The target was a response regulatory domain-containing protein.

Target sequence: MSSHYRFRPIEILLVEDSPSDANLIQISFKQAKIANNLHWVEDGETALDYLLQQGDYANTPRPDLIVLDLNLPGMDGQEVLTSVKSDPTLKRIPVIVLTTSEDEEDILKSYELNANCYITKPIDIQQFMRMVQLLEEFWLAAVQLPSE

Starting binder sequence: LSKKKRKVKYLKLRIVKGEPTTLILIIYNEEEEKRYEKMAEKVYEVFELGENDTLTVEKKEVEVN

The predicted pose of the binder on its target:
Amino acid sequence: MSSHYRFRPIEILLVEDSPSDANLIQISFKQAKIANNLHWVEDGETALDYLLQQGDYANTPRPDLIVLDLNLPGMDGQEVLTSVKSDPTLKRIPVIVLTTSEDEEDILKSYELNANCYITKPIDIQQFMRMVQLLEEFWLAAVQLPSE
Amino acid sequence: LSKKKRKVKYLKLRIVKGEPTTLILIIYNEEEEKRYEKMAEKVYEVFELGENDTLTVEKKEVEVN
């Protein structure tokens, strides 16, 4: 009856180029009830190096959750999402997409390889903390169950 | 010639408390569907929704490529 994987911190990769948005998200996850380690990268190329454990990231933990802003300089977030969902070793990692669009049909049609969740960006820290609280019961608990 | 087509089932939560916030939860299986529906029931408590606030919950399905 080992439950070790259920009680280890959730490894979260945040892909966000905006320091202010990244800070808001970091504060929100620090206040989450489930223990987590948040790793922040500022662009898509670095995110893929992290996920594929290449170069400076050879020893990084595999994330249990990806939080991805699609508005990235250079390699855009759609390329990151496509790469993750096309890779047999990464495609099971849940992806929360942060978007400025409120038209869900455009969002869903734009991302053929579908994320697990799309959240419109509230700049308000209180709204994002409440959103994290809402998602915590489902995703953070569910992520702790799957093991490869 | 066949194209890859699939149906995407999702729960849309639109929460207006001051600023609007939309959460789109993709449903891949029945367990997720039940869990998301229970999560939607918690929105009033978690967001502290009052008389001037709104929650819209829609279960939808669209076809994508």
């Amino acid at each position: 009856m080992s439950s070790h994987y259920r009680f280890r911190p959730i490894e979260i990769l945040l892909v966000e180029d905006s320091p202010s948005d990244a800070n808001l998200i970091q504060i929100s996850f620090k206040q989450a009830k489930i223990a987590n380690n948040l790793h922040w990268v500022e662009d898509g190329e670095t995110a893929l190096d992290y996920l594929l454990q290449q170069g400076d990231y050879a020893n990084t933990p595999r994330p249990d959750l990806i939080v991805l802003d699609l508005n990235l300089p250079g390699m855009d977030g759609q390329e990151v999402l496509t790469s993750v969902k096309s890779d047999p070793t990464l495609k099971r990692i849940p992806v929360i997409v942060l978007t400025t669009s409120e038209d869900e049909e455009d969002i869903l049609k734009s991302y053929e390889l579908n994320a697990n969740c799309y959240i419109t960006k509230p700049i308000d820290i209180q709204q994002f903390m409440r959103m994290v609280q809402l998602l915590e019961e489902f995703w953070l608990a569910a992520v702790q169950l799957p093991s490869e | 010639l066949s194209k890859k087509k699939r149906k995407v089932k999702y729960l849309k939560l639109r929460i207006v408390k001051g600023e609007p916030t939309t959460l789109i939860l993709i449903i891949y299986n029945e367990e997720e569907e039940k869990r998301y529906e229970k999560m939607a029931e918690k929105v009033y408590e978690v967001f502290e929704l009052g008389e001037n606030d709104t929650l819209t919950v829609e279960k939808k399905e669209v076809e994508v490529n």

All structures and outcomes here were predicted computationally, and none was checked by experiment.

The first design made I26Q+V46N in the starting binder, which served as the baseline. I26, on the binder's second strand, lay against target N116 and Y118, while V46, on its helix, touched target R130 and L134. The predicted verdict was neutral, and the baseline stood. Q26 lost the side-chain packing but kept the backbone hydrogen bonding to N116, and N46 still touched L134. The surviving strand pairing may explain the tolerance.

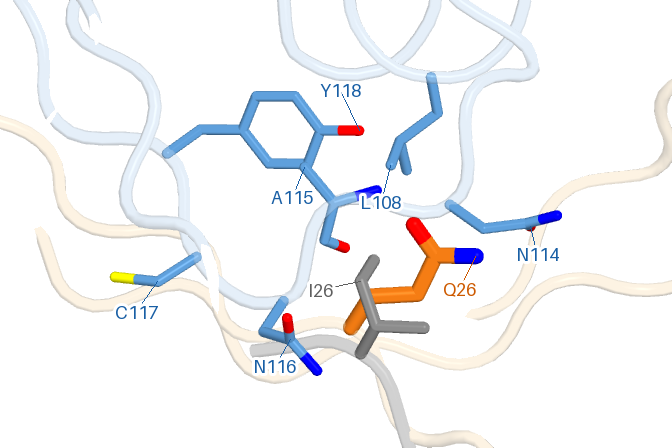
I26Q is shown near target N116 and Y118, with the old side chain in gray, the new one in orange and target residues in blue. These views use one predicted model apiece and draw its polar contacts as dashes; the discussion ignores those that don't recur across predictions.

Next came K4I+M39I. Binder K4 had no steady target contact, whereas M39, on the helix, reached target L134, L135 and F138. With these substitutions the modelled complex held about as well as before, and neither was kept. I4 also made no steady contact, and the shorter, branched I39 retained only F138, at no evident cost in this pairing.

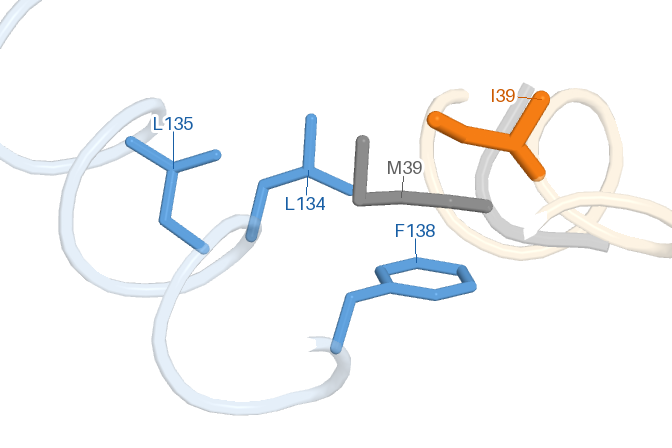
M39I is shown with target L134, L135 and F138.

In L25Q+E32I, the second-strand residue L25 had rested on target C117, and the helix residue E32 had no steady partner. The variant's predicted grip was about as tight as before, leaving the baseline unchanged. The binder shifted, however: Q25 touched target I107 and Y111 and took up backbone pairing with Y118, while I32 remained uninvolved. The glutamine was apparently accommodated by repositioning the strand.

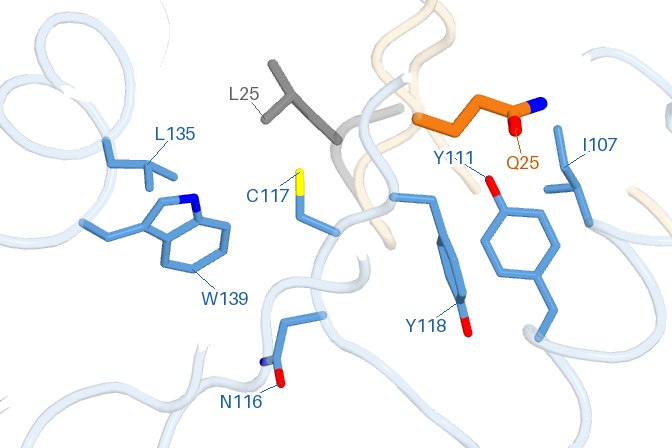
L25Q is shown among target I107, Y111, C117 and Y118.

E19K+F47Y altered a binder loop residue that grazed target Q127 and a helix residue that lay against target R130 and M131. The pair was predicted to make the binder more potent, and it became the baseline. K19 had no steady contact, and Y47 kept only R130, so the contacts did not explain the gain. Replacing a negative charge with a positive one near the target's acidic D124 may have helped, but neither substitution was tested alone.

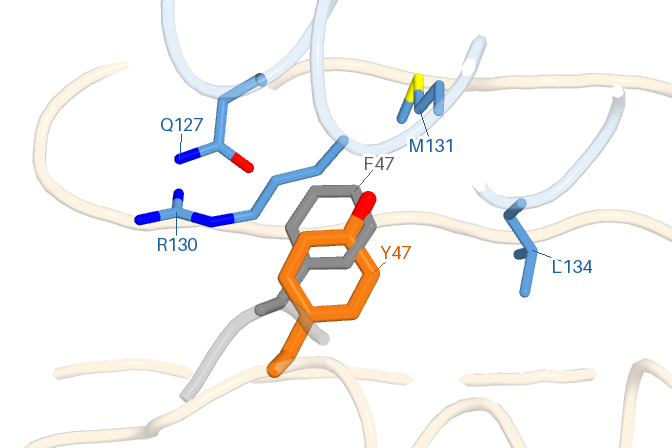
F47Y is shown with target Q127, R130, M131 and L134.

L23F+M39I+V62I followed. Binder L23, on the second strand, touched target C117, I119 and M131; M39 now touched L134 and F138; and V62, on the third strand, met E105 and L108. With these substitutions in place, the binder underperformed the baseline in the prediction and was dropped. F23 lost C117, I39 lost L134, and I62 kept the valine's partners. Poorer hydrophobic fit at 23 or 39 was a plausible cause.

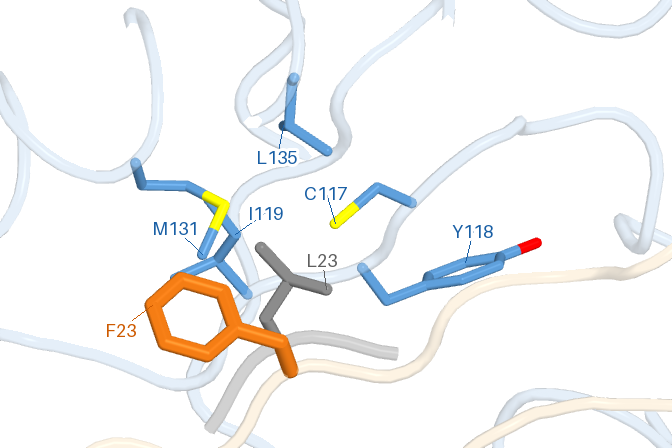
L23F is shown near target C117, I119 and M131.

M39I was then tried alone, replacing the methionine that spanned target L134 and F138. The computed verdict was a loss, so the baseline kept M39. Isoleucine again reached only F138, and binder L23 lost touch with target C117. In this background the longer, more flexible methionine seemed to fit better, and M39I could have accounted for some of the preceding loss.

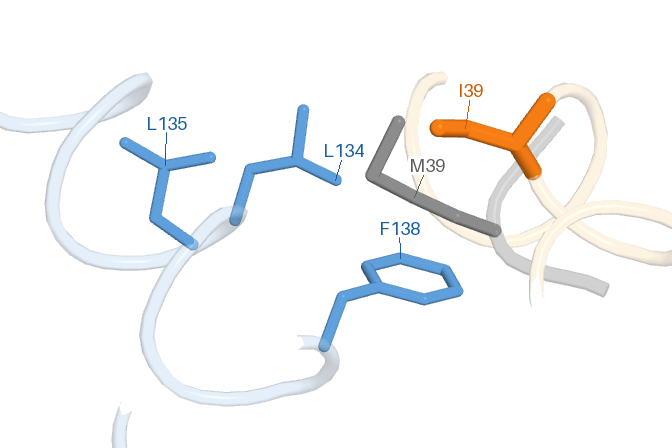
M39I is shown beside target L134, L135 and F138.

T21L changed a second-strand threonine that lay against target Q127 and M131. Owing to this substitution the modelled complex strengthened, and the design became the baseline. L21 touched target I119, and other contacts rearranged: binder K19 reached target I123, L23 exchanged M131 for L134, and L25 reached F138. The larger, nonpolar side chain probably reseated the strand against the target's hydrophobic surface.

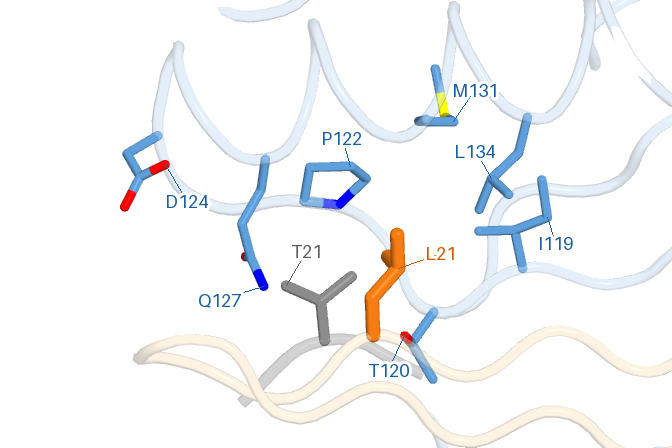
T21L is shown with target I119, Q127, M131 and L134.

The next design was M39I+Y47L+V62I. By now binder M39 touched target E137 and F138, Y47 touched R130 and L134, and V62 only brushed L108. The variant's predicted grip was far tighter, and all three substitutions were carried forward. I39 kept the methionine's partners, L47 added target Q133, and I62 settled against E105 and L108. Leucine may have fitted the target helix better than an aromatic ring, though no substitution could take sole credit. Position 39 was no longer touching L134, which may be why isoleucine was now acceptable.

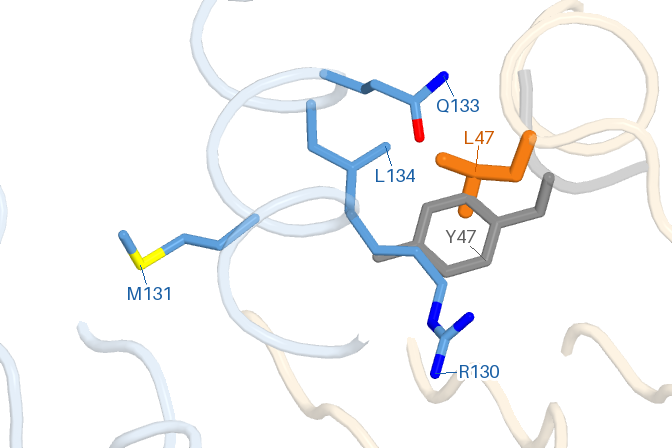
Y47L is shown with target R130, M131, Q133 and L134.

I24H+Y28E+L47F changed three separate parts of the binder. I24, on the second strand, touched target E104 and L108; Y28, in the following loop, hydrogen-bonded to the backbone of target L113 and A115; and L47 lay against R130, Q133 and L134. The combination was predicted to make the binder far less potent and was discarded. H24 kept its backbone pairing with Y118 but lost L108, E28 merely grazed N114, and F47 traded Q133 for M131. Lost nonpolar packing and the missing tyrosine hydroxyl were both plausible causes.

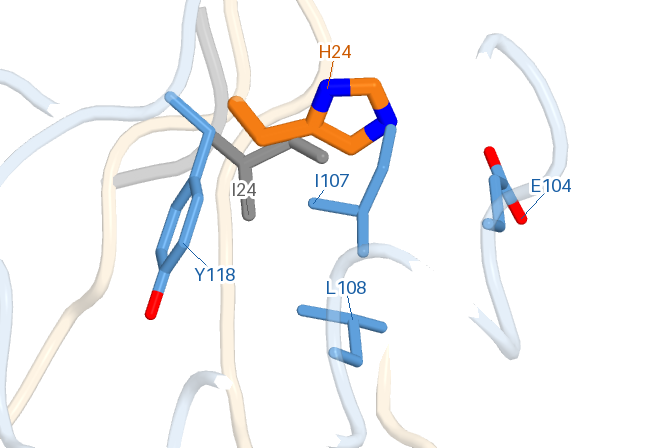
I24H is shown with target E104, I107, L108 and Y118.

L21T restored the original threonine in place of a leucine that now leaned on target R130. With T21 in place, the binder fell far short of the baseline in the prediction, so L21 stayed. T21 hydrogen-bonded to target Q127 and returned to M131, while binder L13 lost target F138 and binder K17 lost R130. Leucine had now been favored in two backgrounds, probably because it influenced how the whole binder sat.

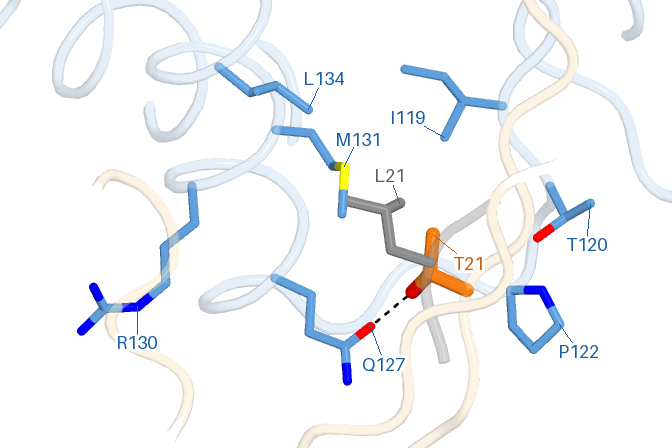
L21T is shown near target I119, Q127, R130 and M131.

I26Y+Y28K replaced the binder isoleucine lying on target N116 and Y118 and the tyrosine bonded to the backbone of target L113 and A115. The predicted verdict was a large loss, and the baseline was retained. No reliable binding arrangement emerged, so new contacts could not be read. A ring at 26 may have crowded the strand pairing, or lysine may have failed to replace the tyrosine's hydrogen bonds.

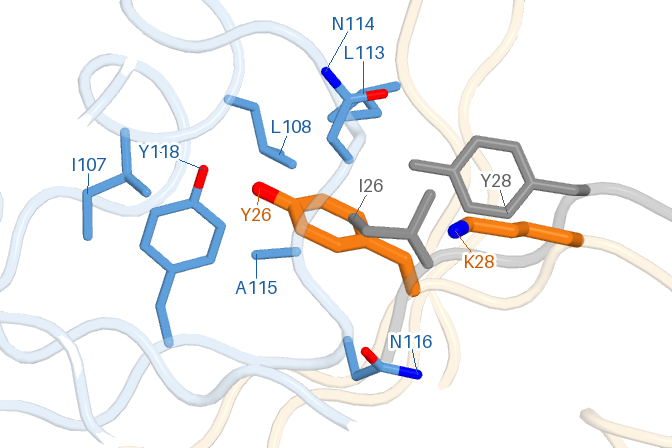
I26Y and Y28K are shown near target L113, A115, N116 and Y118.

Y10R+K19S+P20W came next. Binder Y10, on the first strand, hydrogen-bonded to target E104 and covered L108; K19 touched target I123 and formed a salt bridge with D124; and P20 made a backbone hydrogen bond to Q127. With these substitutions the modelled complex weakened greatly, and the design was set aside. The binder could not be placed with confidence. Arginine might have paired with E104 yet covered L108 poorly, and tryptophan would have exchanged proline's backbone restraint for considerable bulk.

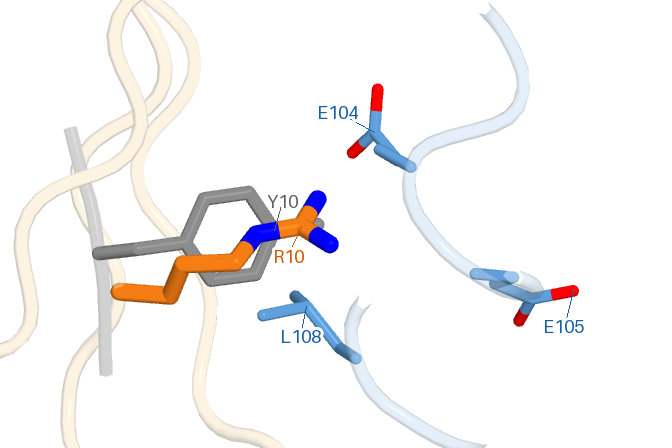
Y10R is shown with target E104, E105 and L108, the variant being laid onto the earlier design's pose.

In V8A+L25Q+A40R, the first-strand V8 had touched target L113, L25 had nestled among target C117, F138 and W139, and the helix residue A40 had skimmed F138. The variant's predicted grip was far looser, and it was not kept. A8 and R40 made no steady contact. Q25 hydrogen-bonded to target W139 and the backbone of N116 but lost C117 and F138. Although tolerated earlier with a shift, glutamine may have been ill suited to the aromatic surroundings that position 25 had since acquired; the other substitutions could also have contributed.

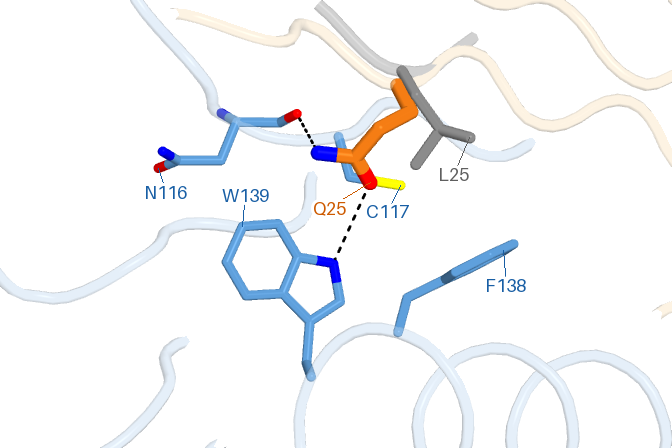
L25Q is shown with target N116, C117, F138 and W139.

L13K replaced a first-strand leucine that rested on target F138. It was predicted to leave the binder far less potent, and L13 was retained. The prediction gave no dependable placement on the target. A charged group probably suited this hydrophobic site poorly, and it may also have disturbed the binder's own packing.

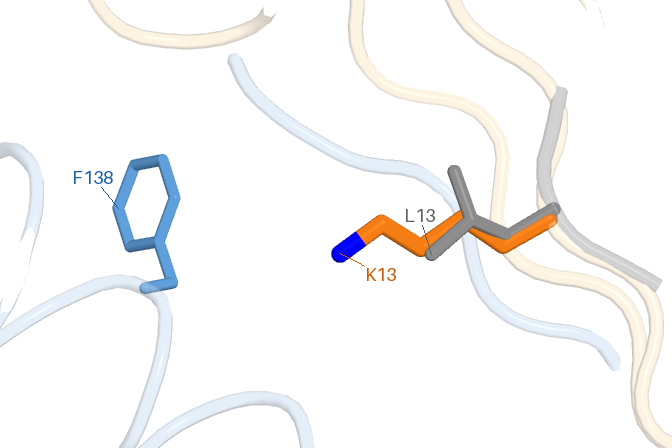
L13K is shown beside target F138.

R35N+K60I removed two positive charges from the binder. R35, on the helix, hydrogen-bonded to the backbone of target F138, and K60, on the third strand, formed a salt bridge with target E104. So altered, the binder underperformed the baseline in the prediction and was not adopted. N35 had no steady contact, I60 scarcely reached E104, and binder V64 lost target K109. Asparagine was probably too short to replace arginine, and isoleucine could not pair with a carboxylate.

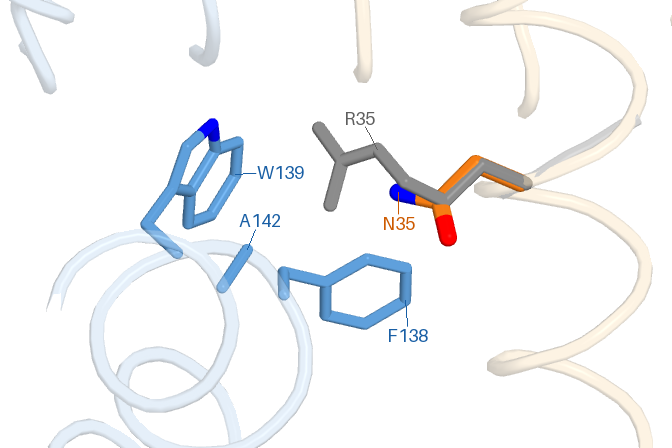
R35N is shown near target F138, W139 and A142.

K19S was then tested alone, removing the loop lysine that met target I123 and D124. The computed verdict was neutral, so K19 remained. Serine gave up those contacts and hydrogen-bonded to target Q127 instead. The salt bridge thus seemed dispensable, which pointed to Y10R, P20W or the combination as the source of the earlier large loss.

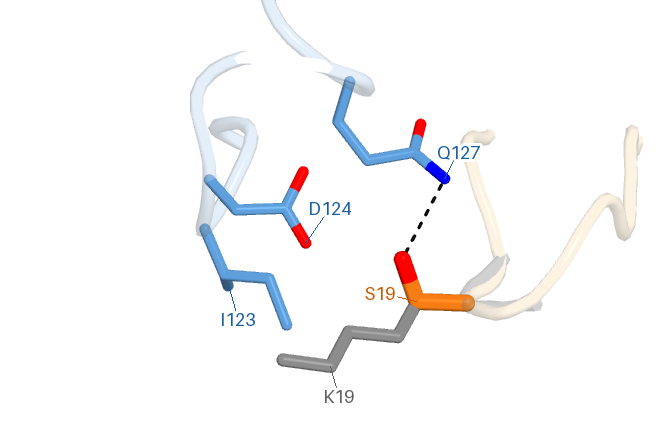
K19S is shown with target I123, D124 and Q127.

K19Y put an aromatic ring in place of the same lysine beside target I123 and D124. With this substitution the modelled complex held much as before, and the baseline stood. Y19 kept I123 and made a backbone hydrogen bond to target Q127, while binder P20 lost its own. This loop position evidently accepted quite different side chains.

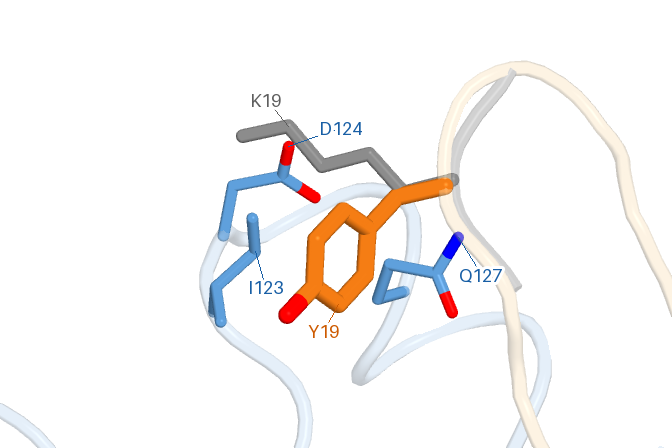
K19Y is shown with target I123, D124 and Q127.

The best design overall was the one produced by M39I+Y47L+V62I. It differed from the start by E19K+T21L+M39I+F47L+V62I and was predicted to bind far better, with a confidently modelled interface.

Final binder sequence: LSKKKRKVKYLKLRIVKGKPLTLILIIYNEEEEKRYEKIAEKVYEVLELGENDTLTVEKKEIEVN

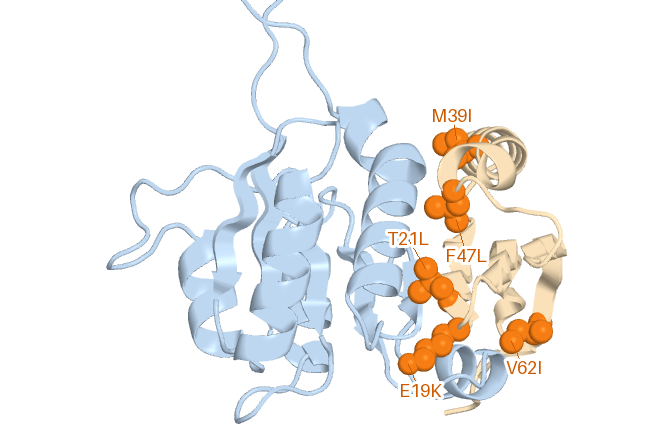
The final complex is shown with the target in pale blue, the binder in pale orange and the side chains that differ from the start as orange spheres.

The predictions favored a binder whose second strand paired with the target's backbone, through binder T22, I24 and I26 opposite target T120, Y118 and N116. Beside that pairing, they favored nonpolar side chains facing target C117, I119, L134, F138 and W139, supplied by binder L13, L23, L25, I39, V43 and L47. The clearest single-substitution evidence supported leucine over threonine at 21 and leucine over lysine at 13. L47 and I62 were supported only as part of a combination, and the value of I39 depended on the background.

Around this center, the favored design placed Y10, I24 and I62 against target L108, with K12 and K60 meeting target E104 and K42 meeting target E137. Binder Y28 and R35 hydrogen-bonded to the target's backbone, while position 19 accepted lysine, serine or tyrosine. The predictions argued against a charge at 13 and, less directly because substitutions came together, against polar residues at 24 and 25, aromatic rings at 20, 23 and 26, and giving up Y10, Y28, R35 or K60.